The target is the peptidase S24/S26A/S26B/S26C domain-containing protein from Burkholderia multivorans.

Target sequence: MTDRYQYVLMPAREMAPRVKEGEAVVFDTQDTPHPQDDVLVELENGNFLIRSLVSMTDSAYRLRQYSPAAVTTLARDRVKAIYPIVGRIRPDLMRQEGHTDA

Starting minibinder: MKIRKFGYKQVSVFVDEKGKKLVLRIARRLFPKLEFEFSEKRFNATMFSVPGKVQVLVVRKGNDFNIVVLFATEKDFERFVKLLKKH

Predicted complex (target, then binder):
């Protein structure tokens, strides 16, 4: 994609309650994540993961999920790309818009 | 139309206005109860859904749109992708 900011819908519950199933996340394809960022990980097989980045080395990423709680190690050679998540789009945001005048 | 798969039951497309109308027409054909859920001005995004079955996020990017669709089932994902590929 040519656009810097891209979107996915969270397909599962492993990041709950931090990222709920069905929430949209916004990730930055032109930035490199740092430890403590939430990340989108694009795998070489074409699938993706959404995780919290705990740490990284020259050979691997340490990735956290929350439901169930776990930290796993993912070898860099299995990762096509990793991007920081920079925003979320939550269902309740529209109620706040309803009280704003033009 | 360029179709990208994100995860096991999710498709993403980048389309113009005609492509957006087509994608939404297909979505409403497969999911007649598709309803507006919310709009988010920070990202020019609108969400439609049938709870428990499908979510459709439409993001305006200038004169184009990124549309992301998440399905509850593999069957519905495959039906949707098949219909998209016919066009």
């Amino acid at each position: 994609m040519t656009d810097r900011y891209q979107y996915v819908l969270m397909p599962a519950r492993e990041m709950a309650p931090r990222v709920k199933e069905g929430e949209a996340v916004v990730f930055d394809t032109q930035d490199t994540p740092h430890p403590q960022d939430d990340v989108l990980v694009e795998l070489e097989n074409g699938n993706f993961l959404i995780r919290s980045l705990v740490s990284m080395t020259d050979s691997a990423y340490r990735l956290r999920q929350y439901s169930p709680a776990a930290v796993t190690t993912l070898a860099r050679d299995r990762v096509k790309a990793i991007y920081p998540i920079v925003g979320r789009i939550r269902p309740d945001l529209m109620r706040q818009e309803g009280h704003t005048d033009a | 139309m360029k179709i990208r798969k994100f995860g096991y039951k999710q498709v993403s497309v980048f389309v113009d206005e005609k492509g957006k109308k087509l994608v939404l027409r297909i979505a409403r054909r497969l999911f007649p109860k598709l309803e507006f859920e919310f709009s988010e001005k920070r990202f020019n995004a609108t969400m439609f859904s049938v709870p428990g079955k499908v979510q459709v996020l439409v993001v305006r990017k200038g004169n184009d749109f990124n549309i992301v669709v998440l399905f509850a089932t593999e069957k519905d994902f495959e039906r949707f992708v098949k219909l998209l590929k016919k066009h």

All structures and binding outcomes here are computed predictions, and none comes from an assay.

## Mutant 1: K2Y+F38H

Modelling suggests that K2Y+F38H loosens binding relative to the starting design. Binder K2 has no stable contact, while F38, on strand 3, rests against target I89, R90 and P91. The mutant cannot be placed reliably. A smaller, more polar histidine may suit that loop less well, though the edits are not separated.

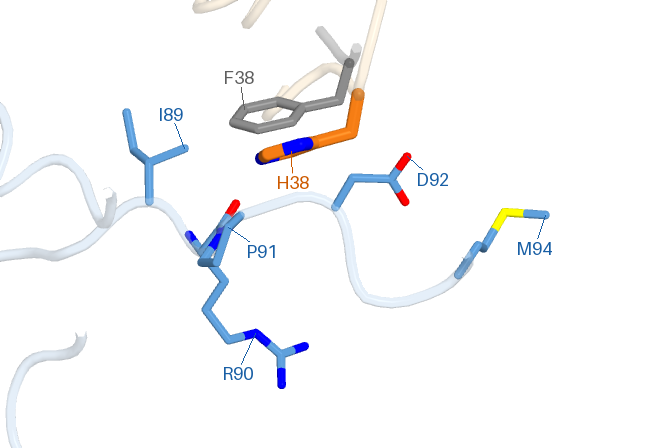
F38H near target I89, R90 and P91, with the old side chain gray, the new one orange and target residues blue. Here and below, any dashes link polar atoms that lie close in one sampled model; the discussion ignores those that don't recur across predictions.

## Mutant 2: E40D+N66E

E40D+N66E shows better predicted binding and becomes the running best. Binder position 40 touches target I89 with either acid. On strand 6, N66 only grazes target Y7, whereas E66 lies against Q6 and Y7 and hydrogen-bonds to the Y7 backbone. Glutamate's longer reach may help, but this pair does not isolate it.

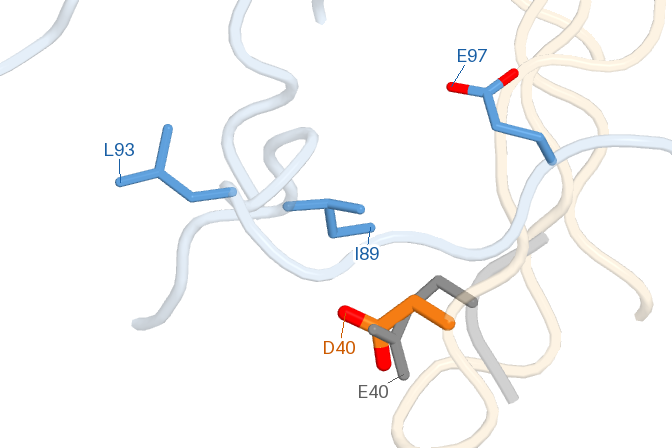
E40D near target I89, L93 and E97.

## Mutant 3: M47Y+Q55L+L57M+E66L

Checked in silico, M47Y+Q55L+L57M+E66L looks like a large downgrade. The binder docks differently, losing the hydrogen bonds from Q55 and E66 to the target backbone at G22 and Y7. Y47 and L55 now meet target I89, with Y47 bonding to the R88 backbone. M57 leaves target Y7, and L66 sits against Y5. Leucine side chains cannot hydrogen-bond, which may contribute to the rearrangement.

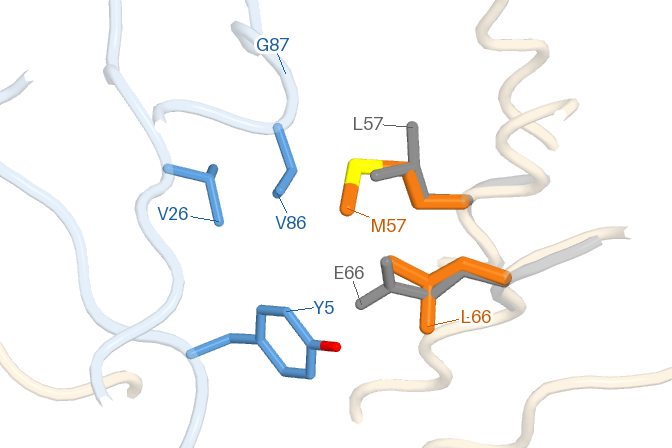
E66L and L57M near target Y5, V26 and V86, with the old binder overlaid on the new pose.

## Mutant 4: L70K

With L70K, predicted affinity falls far below the running best. Binder L70, on strand 6, covers target L9 and P11, and the mutant has no dependable pose. In this sequence, a charge may disturb that nonpolar contact, but there are no new contacts to confirm it.

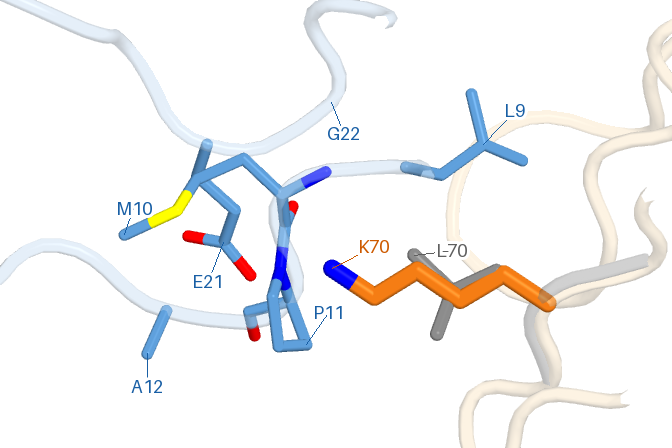
L70K overlaid on the earlier pose, near target L9, P11 and E21.

## Mutant 5: V68W

Modelled with the target, V68W is seemingly a much weaker binder. V68, on binder strand 6, fits against target Y7 and L9. No reliable complex emerges with tryptophan, whose ring is plausibly too bulky for the space.

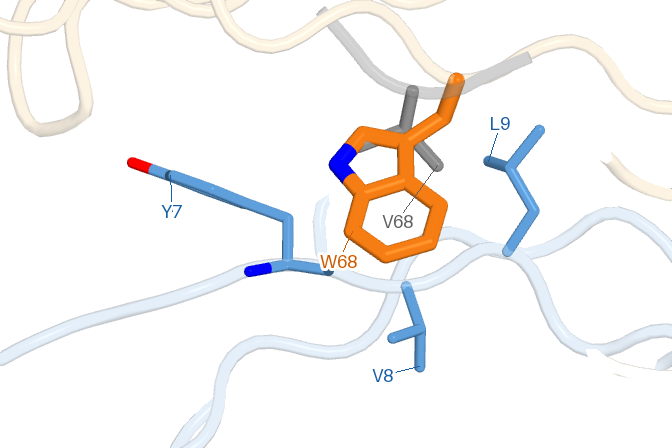
V68W near target Y7, V8 and L9.

## Mutant 6: Q10M+F38L+E66R+L70F

Modelling suggests that Q10M+F38L+E66R+L70F greatly loosens binding. In the running best, Q10 and E66 hydrogen-bond to the target backbone at L9 and Y7, F38 meets the target's I89–P91 loop, and L70 covers target L9 and P11. The mutant's placement is uncertain, so no single edit can be blamed.

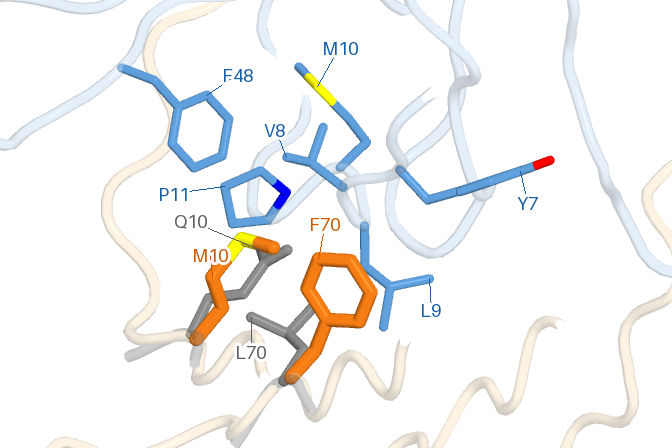
L70F and Q10M overlaid on the earlier pose, near target V8, L9, P11 and F48.

## Mutant 7: F6S+Q10M+D40A+K61F

F6S+Q10M+D40A+K61F shows far poorer predicted binding, with no trustworthy pose. The edits remove the F6 ring from target V8 and F48, replace the Q10 amide and shorten the side chain beside target I89. Phenylalanine also cannot reproduce binder K61's salt bridge to target D3 or its hydrogen bond to the Y5 backbone. Any of these losses could matter.

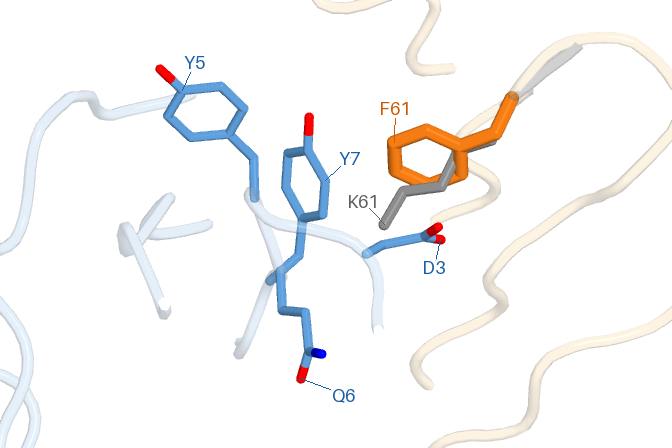
K61F overlaid on the earlier pose, near target D3, Y5 and Y7.

## Mutant 8: Q55R

In silico, Q55R looks like an upgrade and is carried forward. On binder strand 5, arginine keeps glutamine's contact with target G22, including the backbone hydrogen bond. Nearby, binder L57 gains contact with target L9, so the benefit may come from a closer seating of the strand.

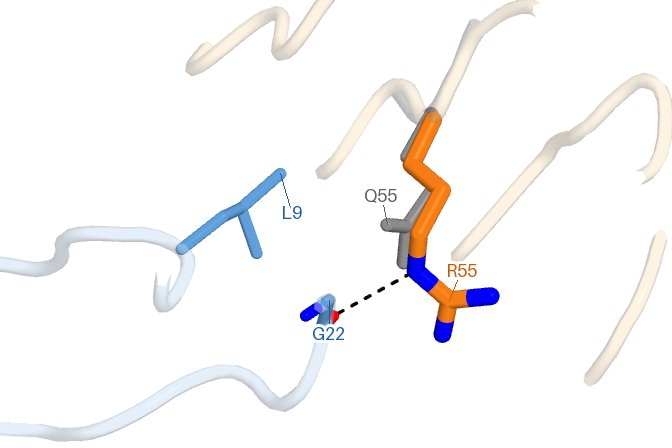
Q55R near target L9 and G22.

## Mutant 9: Y8K+F38Y+N63D+L70K

With Y8K+F38Y+N63D+L70K, predicted affinity rises, and all four edits join the running best. In the binder's loops, K8 now brushes target N47, and position 63 still has no stable contact. Y38 keeps target I89 and P91 but leaves R90. K70 retains L9 and P11 and adds a salt bridge to target E21, a fitting role for a hydrocarbon stem with a charged tip. Elsewhere, binder M47 gains target L9, while Q10 and L57 lose target F48 and I89, respectively.

L70K alone fares much worse in mutant 4, so its effect appears to depend on Q55R or the accompanying edits. The contacts do not show which.

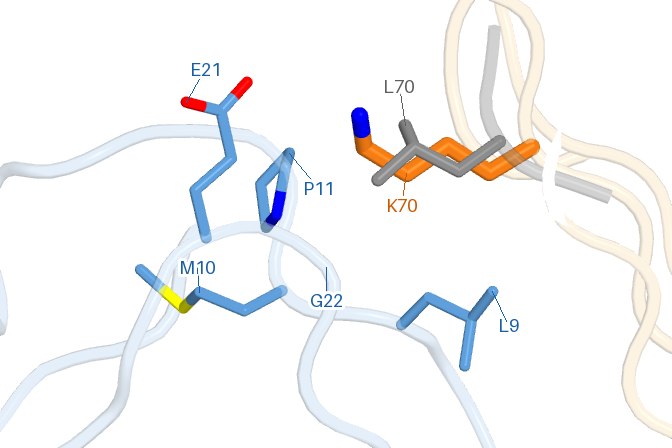
L70K near target L9, P11 and E21.

## Mutant 10: D40N+E66G

The modelled D40N+E66G mutant is seemingly a weaker binder. N40 keeps target I89 and adds a hydrogen bond to the R90 backbone. G66, however, gives up target Q6 and the Y7 backbone bond. Binder F14 and Y38 change partners, and F43 loses target Y7. Removing glutamate probably outweighs the new bond.

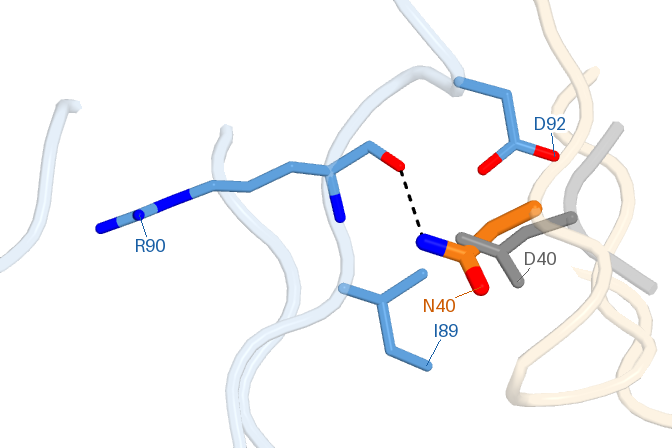
D40N near target I89, R90 and D92.

## Mutant 11: R55T

The modelled complex suggests that R55T loosens binding. Threonine touches target L9 but drops the G22 hydrogen bond, and binder M47 and L57 both lose L9. It is probably too short to span a gap that glutamine and arginine both bridge.

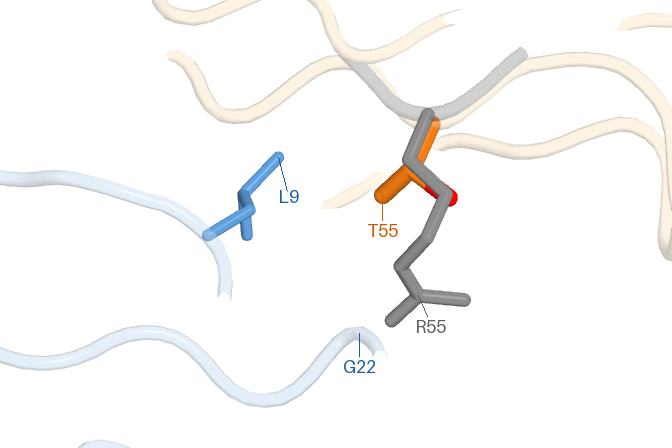
R55T near target L9 and G22.

## Mutant 12: E66N

E66N shows much poorer predicted binding. The restored asparagine only skims target Y7, losing Q6 and the backbone hydrogen bond. A new bond from binder R42 to the target R88 backbone does not compensate. This reversal isolates position 66 and supports E66 as a source of the gain in mutant 2.

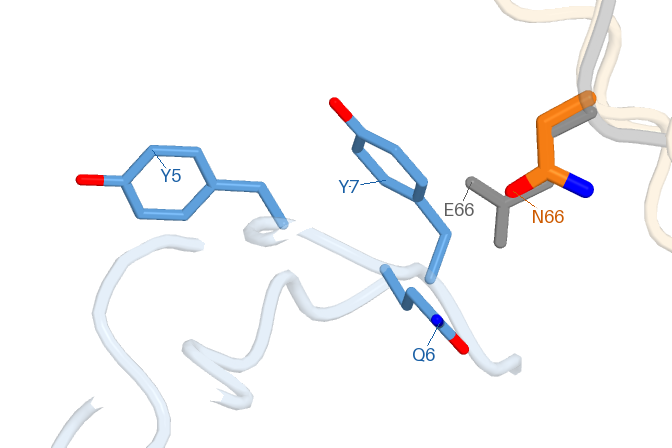
E66N near target Y5, Q6 and Y7.

## Mutant 13: R4Y+F43Y+M47Y+V68L

Checked computationally, R4Y+F43Y+M47Y+V68L looks like a large downgrade. On binder strand 1, R4 hydrogen-bonds to target Q6 and pairs with target E42, whereas Y4 merely grazes M1. In a binder loop, Y43 loses target Y7 and R88. Binder G7 also loses target G46, and F14 and E66 lose Q6.

Y47 does bond to the target backbone at A24 and I89, and L68 spreads across target Y7, V8 and L9. These gains apparently cannot offset the losses.

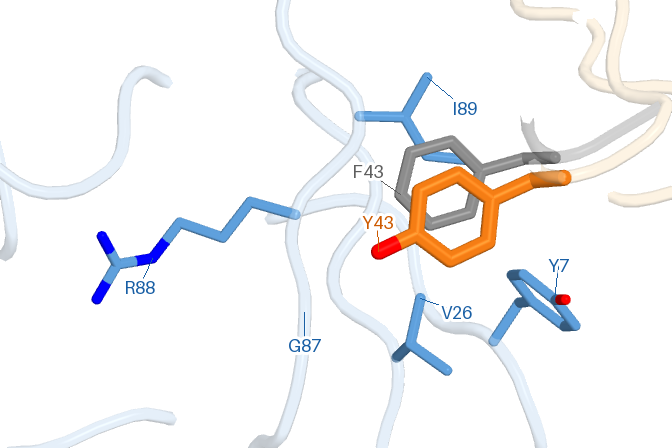
F43Y near target Y7, V26, R88 and I89.

## Mutant 14: G7Q

With G7Q, predicted affinity decreases. The binder's loop glycine makes a backbone-to-backbone hydrogen bond with target G46. Glutamine leans on target N47 instead, and binder R4 loses its salt bridge to target E42. Glycine may allow a loop shape that supports both interactions.

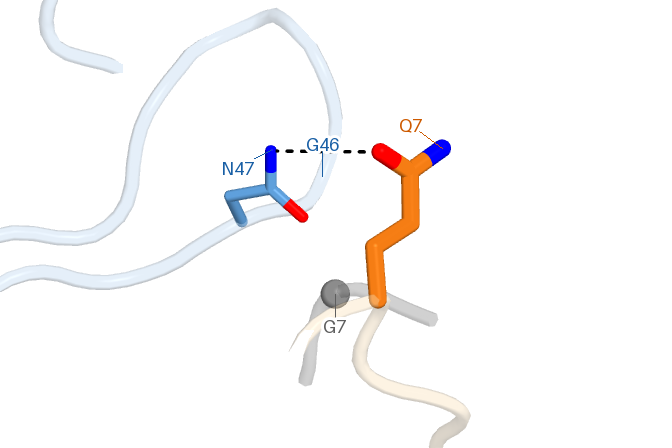
G7Q near target G46 and N47.

## Mutant 15: Q10Y+R42E

Modelled in the complex, Q10Y+R42E appears to bind far more weakly. On binder strand 2, Y10 still bonds to the target L9 backbone but lies against V8 and F48. Binder position 42 loses a faint contact with target R90. The pose shifts, separating binder R4, G7 and F14 from target E42, G46 and Q6, respectively. Either the larger ring or the charge reversal could be responsible.

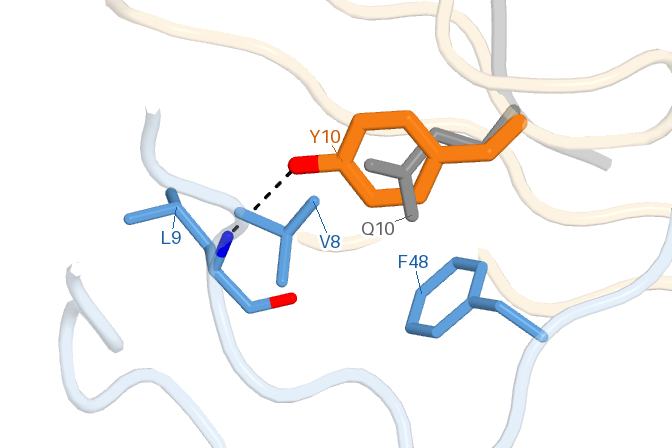
Q10Y near target V8, L9 and F48.

## Mutant 16: K2N+R4K+F6M+Q10K

Modelling suggests that K2N+R4K+F6M+Q10K sharply loosens binding. Binder K2 is peripheral, but R4 engages target Q6 and E42, F6 covers V8 and F48, and Q10 bonds to L9. R4K keeps the charge and F6M stays nonpolar, yet no credible pose results, and the cause remains unresolved.

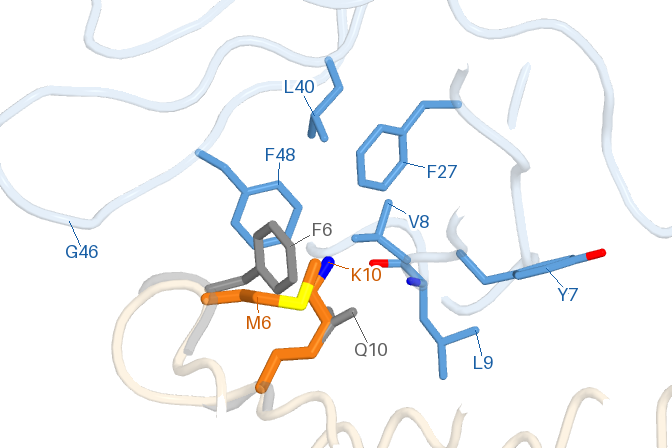
F6M and Q10K overlaid on the earlier pose, near target V8, L9 and F48.

## What the target wants

The best design is mutant 9, which carries Y8K+F38Y+E40D+Q55R+N63D+N66E+L70K. It is predicted to bind far better than the start, with a confidently modelled interface.

Final sequence: MKIRKFGKKQVSVFVDEKGKKLVLRIARRLFPKLEFEYSDKRFNATMFSVPGKVRVLVVRKGDDFEIVVKFATEKDFERFVKLLKKH

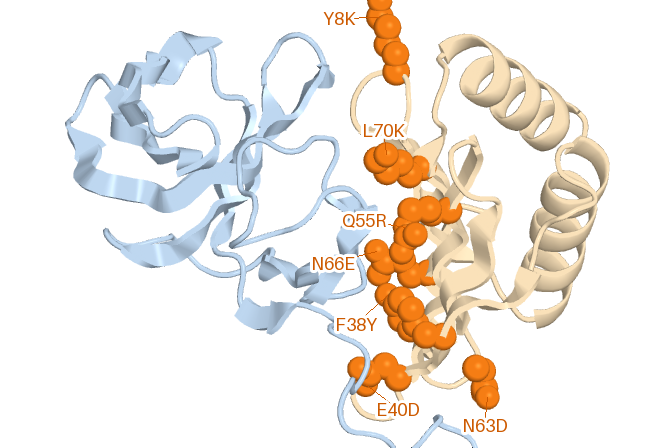
The final complex, with the target pale blue, the binder pale orange and side chains that differ from the start as orange spheres.

The predictions favor a binder sheet that covers target Y7 and L9 with moderately sized nonpolar side chains, here M47, L57, V59 and V68. Aromatic binder residues flank them: F6 on target V8 and F48, Y38 on I89 and P91, and F43 on Y7, V26, R88 and I89.

They also favor long polar side chains that reach the target backbone. Single edits support binder E66 against target Y7 and binder R55 against target G22, as well as glycine at binder position 7. Binder Q10 and K61 make similar backbone bonds, while R4, K61 and K70 pair with target E42, D3 and E21, respectively. Support for these comes only from contacts and combined edits, and K70 depends on its sequence context.

The predictions argue against shortening binder positions 55 or 66, placing tryptophan at 68 or putting glutamine at 7. Every combination that replaces Q10, F6 or R4 also fares far worse, and new contacts gained while these anchors are lost bring no predicted benefit.